Engineer: A tyrosine sits in a target loop, near a valine and an arginine on the neighbouring helix. That is our site on dihydrodiol dehydrogenase 3-like isoform X4, from Eutheria.

The target sequence is: MSQMRLFSLKMNDGHFMPMLGSGTSAPSKLAKGEVETAVKRAIDVGYRHIDSAYLYQNDEEIGRATQEKMADGTVKRDDIFYTTKVWGTFFRPELVQTGLQRSLRKLQLSYVDLCLIHYPIALKPGEDFFPRDTHGKIISDPVELCATWELHRSLLTTLPPQAMEKCKDAGLAKSIGVSNFNHEQLEKILNKPGLKHKPVCNQGEEEPPSSPAGSGPRSHRGKARANSGPGRPALPASAEGGGPGQELQ

The starting 88-residue minibinder is: MIRGWQVYENDEYVLIIFRNIFGGITKIKLPRKDEDKEQILAVLKQALEIAKKEYELYKKEGLLDEEDIKNYENAIEKFKKIIEELER

The two are predicted to dock like this:
């Protein structure tokens, strides 16, 4: 019997998530060549939840490590719970599945167990993770290019969840959720007319939310910025700087 | 200050703090409710087993300094004590 099933939280969609996991979130102190070894060590010692994101740019290393541990019989695919996160440059409905499929190809997986909206900020589509205008300011994806529009408007929070629901229905993700949403942003999703799948979690970063997702303190996470390296701008704090930090409901 | 695992408890909760393999720090707070006793035990037992395996593997590979060793040994002992208390 897999340890994942012995020691998991049942989510609101009936799937089970391991309570003790190993995050691969940025900022990682590991050099890129060290990620593959670290994932193999984590699996060897009993971690069964690997929490990553497209932004962290380490899916290929994670994929090689987990393929090796499946090939040598340490784990089966069903023993491992993979979390990934869709980055803001893929928040247009027609791009969300493309973003997830990029992660899946690099991970060498046909599905992930949990797919999250990484942060409630849509960004200009493209290969630049942090698109900037000529003044150095981050370019949000338009509903409008007007600086007065807030990025957590119901349109933004509505569109990514709908496209995420399609990823779940297509079998690319078994569960879907959000990350770094505040109370108002989460309520807008939960109260959306026609909601088909509730988010299974809100991976938070600072204070527990007052809604059903917040039970006890949030796990400590790494730096708020996605990366402290050159060329990465500061964004509002990210919940995913540390480990898998799952809150019990 | 957080190197490896740390465990804290009081009448209201058990708090587990650990540094994962990527350097991030994870905190798990388990409210001490009688109806959750079996769930709390299950979490603590899994954490104990992982911590023991981590300790042996990292010690074998020479990855732990003296402070790390002390932190692992203290945490493992605390896990055992809390588990014994709850199984009483």
């Amino acid at each position: 019997m897999s340890q994942m099933r012995l020691f998991s939280l049942k989510m609101n969609d009936g799937h089970f998530m391991p309570m003790l996991g190993s995050g691969t979130s940025a900022p990682s102190k590991l050099a890129k060549g060290e990620v593959e070894t670290a994932v193999k060590r984590a699996i060897d010692v009993g971690y069964r939840h690997i929490d990553s994101a497209y932004l962290y740019q380490n899916d290929e290393e994670i994929g090689r490590a987990t393929q090796e541990k499946m090939a040598d019989g340490t784990v089966k695919r069903d023993d491992i719970f993979y979390t990934t996160k869709v980055w803001g440059t893929f928040f247009r409905p027609e791009l969300v599945q493309t973003g997830l499929q990029r992660s899946l190809r690099k991970l060498q997986l046909s599905y992930v167990d949990l797919c999250l909206i990484h942060y409630p900020i849509a960004l200009k589509p493209g290969e630049d993770f942090f698109p900037r205008d000529t003044h150095g300011k981050i370019i949000s994806d338009p509903v409008e290019l007007c600086a007065t529009w807030e990025l957590h408007r119901s349109l933004l929070t509505t569109l990514p969840p709908q496209a995420m629901e399609k990823c779940k229905d297509a079998g690319l993700a078994k569960s879907i959720g959000v990350s770094n949403f505040n109370h108002e942003q989460l309520e807008k999703i939960l109260n959306k007319p026609g909601l088909k799948h509730k988010p299974v979690c809100n991976q938070g970063e600072e204070e527990p939310p007052s809604s059903p997702a917040g039970s006890g303190p949030r796990s400590h996470r790494g730096k708020a910025r996605a990366n402290s390296g050159p060329g990465r701008p500061a964004l509002p704090a990210s919940a995913e700087g540390g480990g898998p930090g799952q809150e019990l409901q | 200050m957080i190197r490896g695992w740390q465990v804290y408890e009081n009448d209201e909760y058990v708090l587990i703090i650990f540094r994962n393999i990527f350097g991030g720090i994870t905190k798990i707070k388990l409210p001490r409710k009688d109806e959750d006793k079996e769930q709390i035990l299950a979490v603590l037992k899994q954490a104990l087993e992982i911590a023991k395996k981590e300790y042996e593997l990292y010690k074998k590979e020479g990855l732990l300094d003296e402070e790390d060793i002390k932190n692992y040994e203290n945490a493992i002992e605390k896990f055992k004590k809390i588990i014994e208390e709850l199984e009483r």

Analyst: All structures and binding effects here are computed, not measured. That tyrosine is target Tyr47. The binder's first helix runs past it, from target Phe7 to Val45 and Arg41, while its strands meet target Leu20.

Engineer: Take Arg19Lys + Glu54Met + Tyr58Asn. Binder Arg19 lies near the like charge of target Lys29, Glu54 rests on target Val45 and Tyr47 and hydrogen-bonds to the latter, and Tyr58 grazes target Arg41.

Analyst: Computed binding is about unchanged, so we keep the starting design. Met54 retains only Val45, Asn58 still grazes Arg41, and Lys19 has no lasting contact. The binder shifts and gains contacts elsewhere, which may offset the lost hydrogen bond.

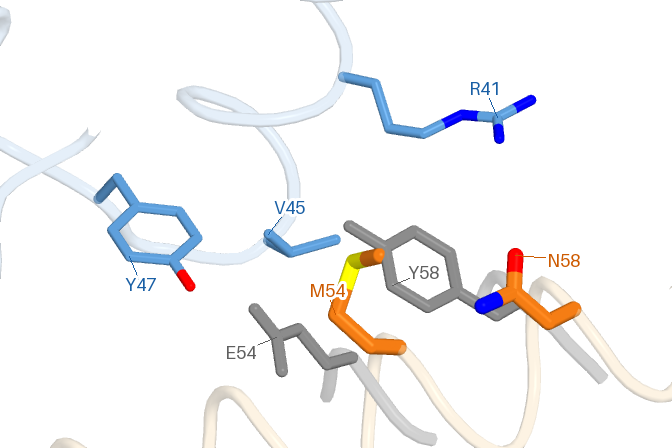
Glu54Met + Tyr58Asn near target Arg41, Val45 and Tyr47, with old side chains gray, new ones orange and target residues blue. In every panel, a dashed line is a polar contact in that particular model; only those that persist from model to model count as bonds in the text.

Engineer: What about Tyr58Phe alone, at that light contact with target Arg41?

Analyst: It ranks lower, and the model cannot place it reliably. The tyrosine's hydroxyl may suit an exposed position, which would fit polar asparagine being tolerated, though that came with other replacements.

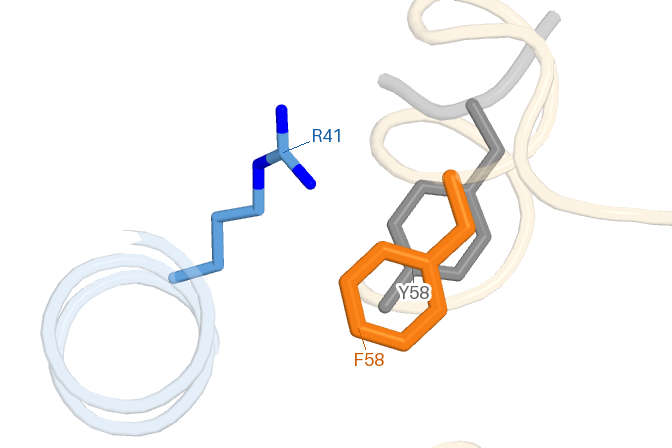
Tyr58Phe beside target Arg41.

Engineer: And Thr26Ile? This threonine, on the binder's third strand, has no regular target partner.

Analyst: The modelled interaction gets weaker. The binder shifts, and Ile26 only brushes target Gly21, so the extra hydrophobic surface apparently finds little to cover.

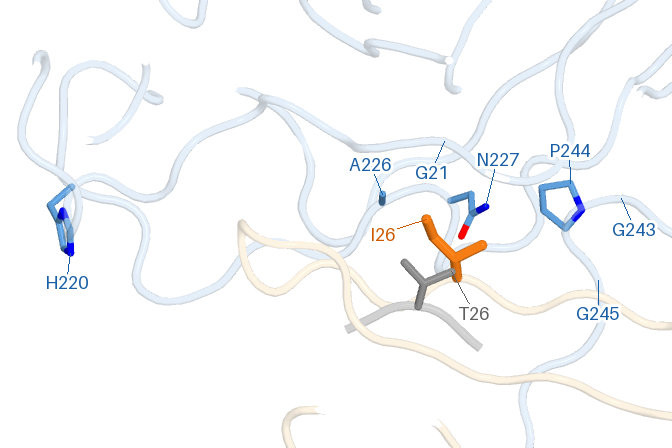
Thr26Ile with target Gly21, His220, Ala226, Asn227 and Gly243 to Gly245.

Engineer: How does Thr26Arg fare at the same unpartnered position?

Analyst: It is expected to enhance affinity and becomes the current lead. Arg26 forms a salt bridge with target Asp51, lies against Gly245 and hydrogen-bonds to the Pro244 backbone. Its length and positive charge probably reach partners that threonine and isoleucine cannot. As the pose adjusts, binder Trp5 also meets target Leu20.

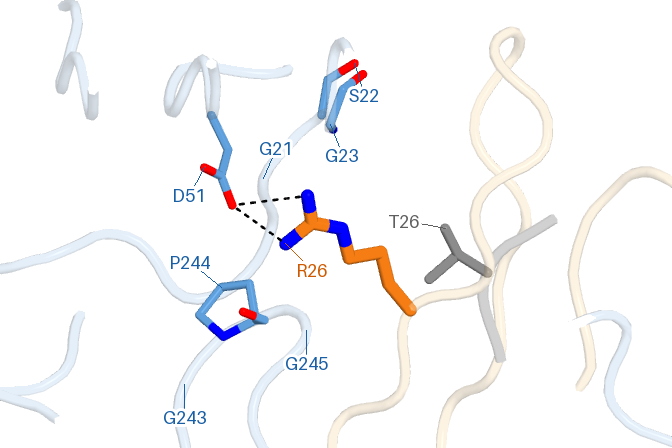
Thr26Arg with target Gly21 to Gly23, Asp51 and Gly243 to Gly245.

Engineer: Consider Gln39Gly + Gln46Pro + Ala47Gly in the binder's first helix. Gln39 hydrogen-bonds to the target Ser8 backbone, Gln46 lies on target Phe7 and Leu20, and Ala47 skims Leu20.

Analyst: Computed binding goes down sharply, leaving no dependable pose. Glycine loosens helices and proline interrupts their backbone hydrogen bonds, so the helix may be disrupted, but no single replacement can be blamed.

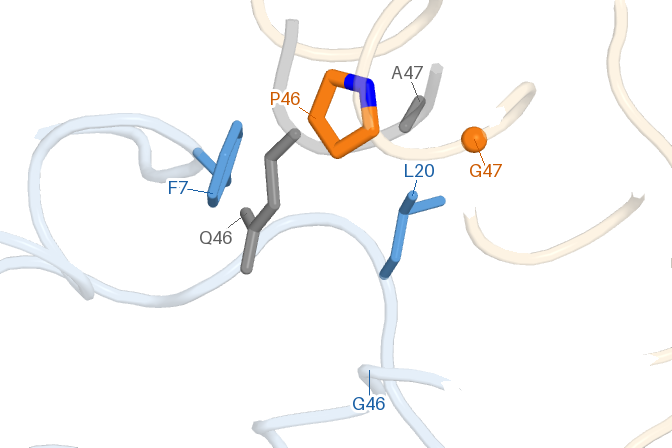
Gln46Pro + Ala47Gly near target Phe7, Leu20 and Gly46.

Engineer: What does Lys27Arg do? The lysine makes glancing contact with target Gly245 and Gln246.

Analyst: This design is less likely to bind, by the model. The pose shifts, and Arg27 grazes those residues plus target Glu206. These faint contacts do not explain the decline.

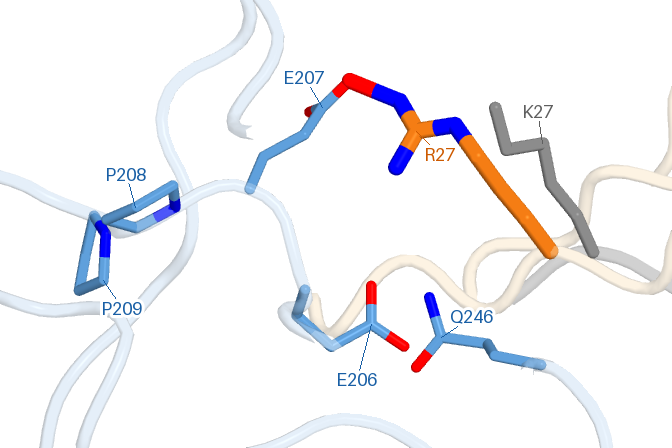
Lys27Arg with target Glu206 to Pro209 and Gln246.

Engineer: And Gln39Met, at the glutamine bonded to the target Ser8 backbone?

Analyst: It ranks far lower. Met39 settles on target Phe7, the binder moves, and its Ala42 leaves target Leu6. Methionine cannot donate the amide's hydrogen bond, which may help hold this particular pose.

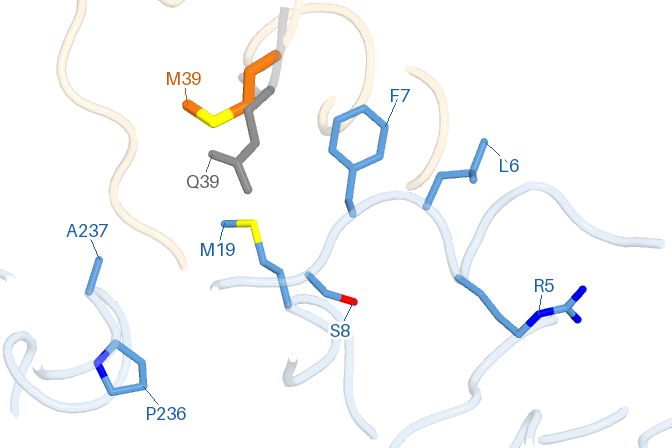
Gln39Met with target Arg5 to Ser8, Met19, Pro236 and Ala237.

Engineer: Try Leu63Ile, at a binder loop residue just in reach of target Arg41.

Analyst: Predicted affinity holds about level, and the current lead stays. Ile63 has no persistent contact, suggesting a peripheral position. Binder Ile21 gains target Ala42, while binder Asn20 loses its hydrogen bond to the target Gly23 backbone.

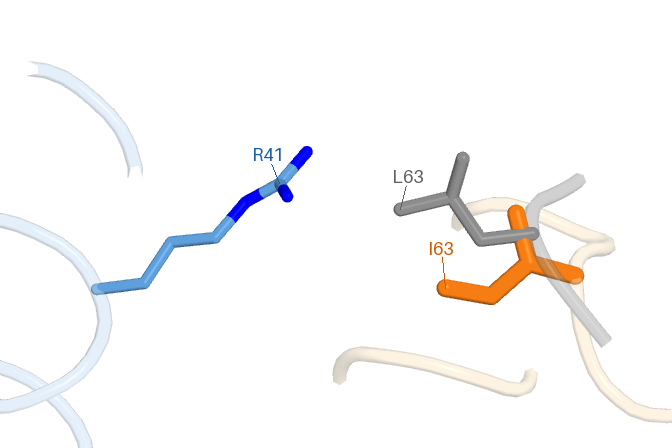
Leu63Ile near target Arg41.

Engineer: What about Lys53Tyr? The lysine leans on target Val45.

Analyst: It is expected to reduce affinity greatly, and no convincing pose emerges. Lysine can lay its flexible carbon chain over valine while keeping its charge in water. A bulky ring may not fit there.

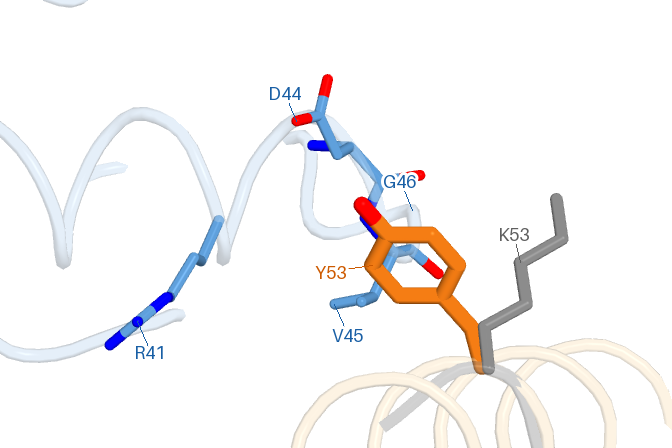
Lys53Tyr, overlaid on the earlier pose, with target Arg41, Asp44, Val45 and Gly46.

Engineer: Now Tyr13Gln + Arg19His + Ile50Lys. Binder Tyr13 and Arg19 lack stable target contacts, while Ile50 covers target Val45, Gly46 and Tyr47.

Analyst: The modelled interaction gets much weaker, with no trustworthy placement. Putting a charge into Ile50's nonpolar contact is a plausible cause, although the two strand replacements could also disturb the fold.

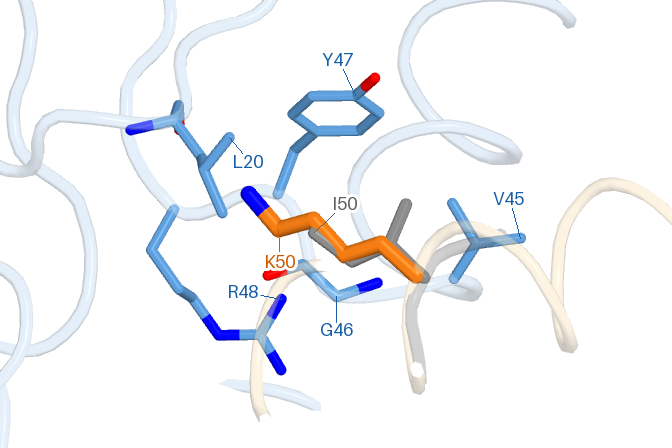
Ile50Lys, overlaid on the earlier pose, with target Leu20 and Val45 to Arg48.

Engineer: And Arg19Gln + Asp36His + Glu54Pro? Of the old residues, only Glu54 consistently engages the target, touching Val45 and hydrogen-bonding to Tyr47.

Analyst: That design is far less likely to bind, by the model, and its pose is uncertain. Methionine was tolerated at 54, so I suspect proline's distortion of the helix more than the missing hydrogen bond. The other replacements may contribute.

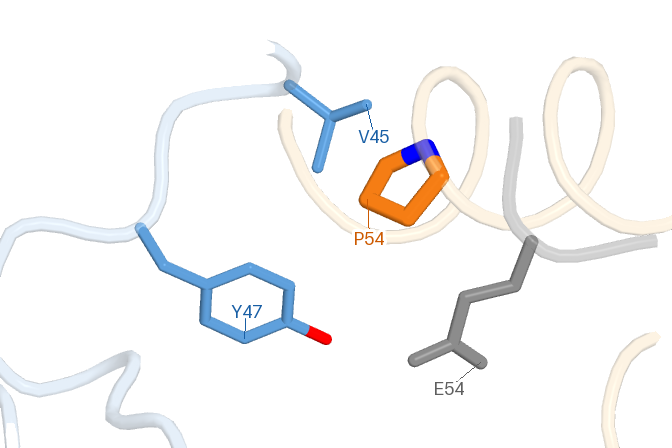
Glu54Pro beside target Val45 and Tyr47.

Engineer: How about Phe18Tyr, on the binder's second strand? The ring sits against target Leu20 and Tyr47.

Analyst: Computed binding goes up, making this the current lead, with Arg26 retained. Tyr18 keeps both contacts and adds a hydrogen bond to the target Gly21 backbone, so the hydroxyl probably anchors a ring that already fits. In the shifted pose, binder Gln46 bonds to the target Gly46 backbone, while binder Glu54 loses its bond to Tyr47.

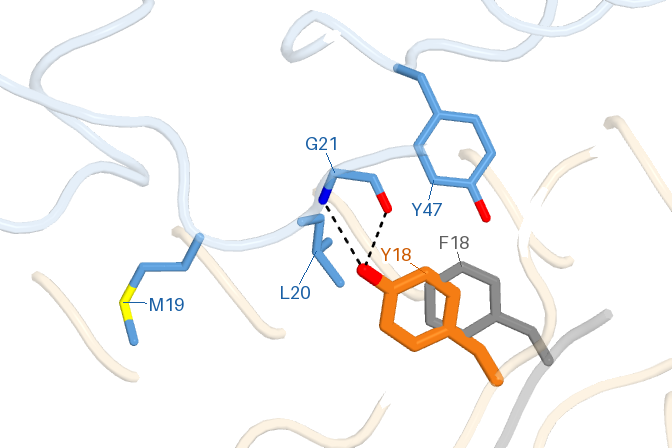
Phe18Tyr with target Met19, Leu20, Gly21 and Tyr47.

Engineer: Take Gln39Phe + Val43Tyr + Glu54Ile. Binder Gln39 bonds to the target Ser8 backbone, Val43 nestles against target Phe7, Met19 and Leu20, and Glu54 touches target Val45.

Analyst: It ranks much lower and docks differently. Phe39 meets Met19, Tyr43 keeps Met19 and Leu20 but loses Phe7, and Ile54 reaches target Thr24, Arg41 and Val45. The larger rings may push the helix off Phe7, though their effects are not isolated.

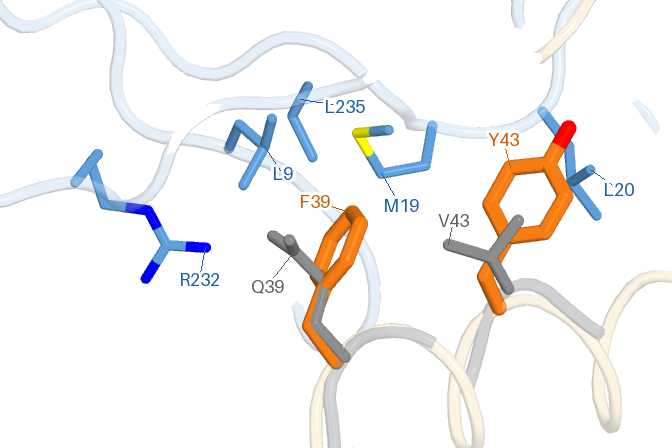
Gln39Phe + Val43Tyr, with the old binder overlaid on the new pose, near target Leu9, Met19, Leu20, Arg232 and Leu235.

Engineer: And Ile2Val + Phe22Pro + Glu35Phe? Binder Ile2 and Glu35 have no settled partners, while Phe22, in a loop, spreads across target Thr24, Ser25, Ala26, Leu30, Val35 and Ala38.

Analyst: The modelled interaction gets stronger, and all three join the current lead. Val2 stays unengaged, Pro22 touches only Ala38, and Phe35 picks up target Leu9. The binder shifts, its Gln39 releases Ser8, and its Asn20 hydrogen-bonds to target Ser22 and the Gly23 backbone. Proline may shape the loop favorably, and Phe35 adds nonpolar contact, but the credit cannot be divided.

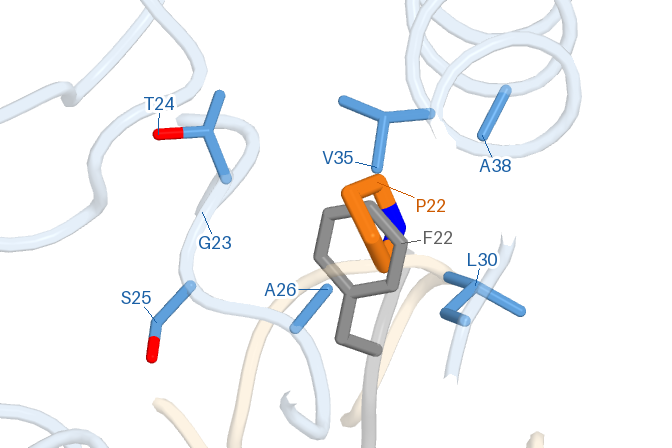
Phe22Pro with target Gly23 to Ala26, Leu30, Val35 and Ala38.

Engineer: What happens with Pro22Trp + Glu54Phe + Glu61Gln? Binder Pro22 touches target Ala38, Glu54 lies on target Val45 and again bonds to Tyr47, and Glu61 forms a salt bridge with target Arg41.

Analyst: Computed binding goes down steeply, and no clear pose remains. Glutamine removes the charge facing Arg41, phenylalanine cannot make the Tyr47 hydrogen bond, and tryptophan may crowd the loop. Any of these could matter.

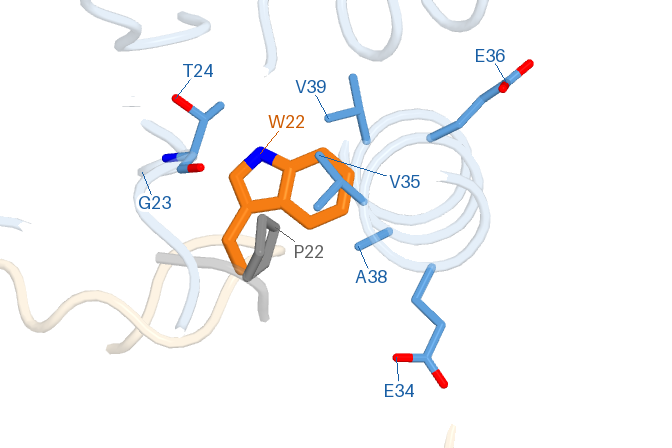
Pro22Trp, overlaid on the earlier pose, with target Gly23, Thr24, Glu34 to Glu36, Ala38 and Val39.

Engineer: Which design is best overall?

Analyst: The one carrying Ile2Val + Phe18Tyr + Phe22Pro + Thr26Arg + Glu35Phe. It ranks far higher than the start, and its interface is predicted with confidence.

Its sequence is: MVRGWQVYENDEYVLIIYRNIPGGIRKIKLPRKDFDKEQILAVLKQALEIAKKEYELYKKEGLLDEEDIKNYENAIEKFKKIIEELER

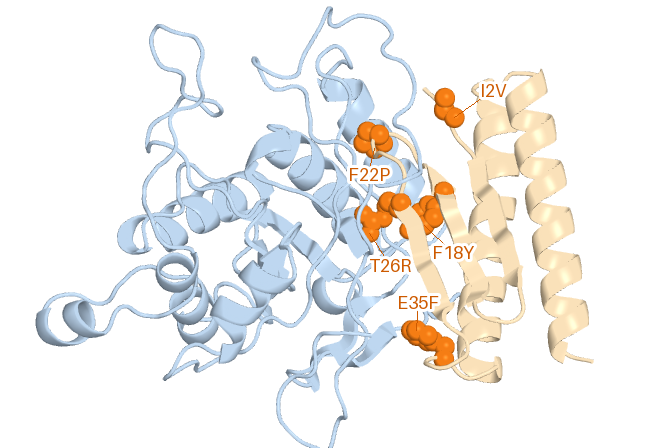
The final complex, with the target pale blue, the binder pale orange and side chains that differ from the start as orange spheres.

Engineer: So what does this target want from a binder?

Analyst: The predictions favor nonpolar packing with well-placed polar anchors. The clearest gains are binder Arg26, reaching target Asp51, and binder Tyr18, covering target Leu20 and Tyr47 while bonding to the Gly21 backbone. Binder Asn20 adds hydrogen bonds alongside, and Trp5 and Ile28 help cover Leu20. Pro22 and Phe35 are supported only as a group with Val2.

Along the binder helix, the model favors keeping Gln39, compact Ala42 and Val43, and Gln46 around target Phe7, and hydrophobic Ile50 against target Tyr47. Lys53 and Leu57 lie over target Val45, Tyr58 and acidic Glu61 meet target Arg41, and Glu54 bonds to Tyr47, though that bond appears dispensable.

The predictions argue against Ile26, Arg27, Met39, Tyr53 and Phe58. With less certainty, since these came in combinations, they also discourage proline or glycine in the helix, large rings at 39 and 43, a charge at 50, and losing the charge at 61.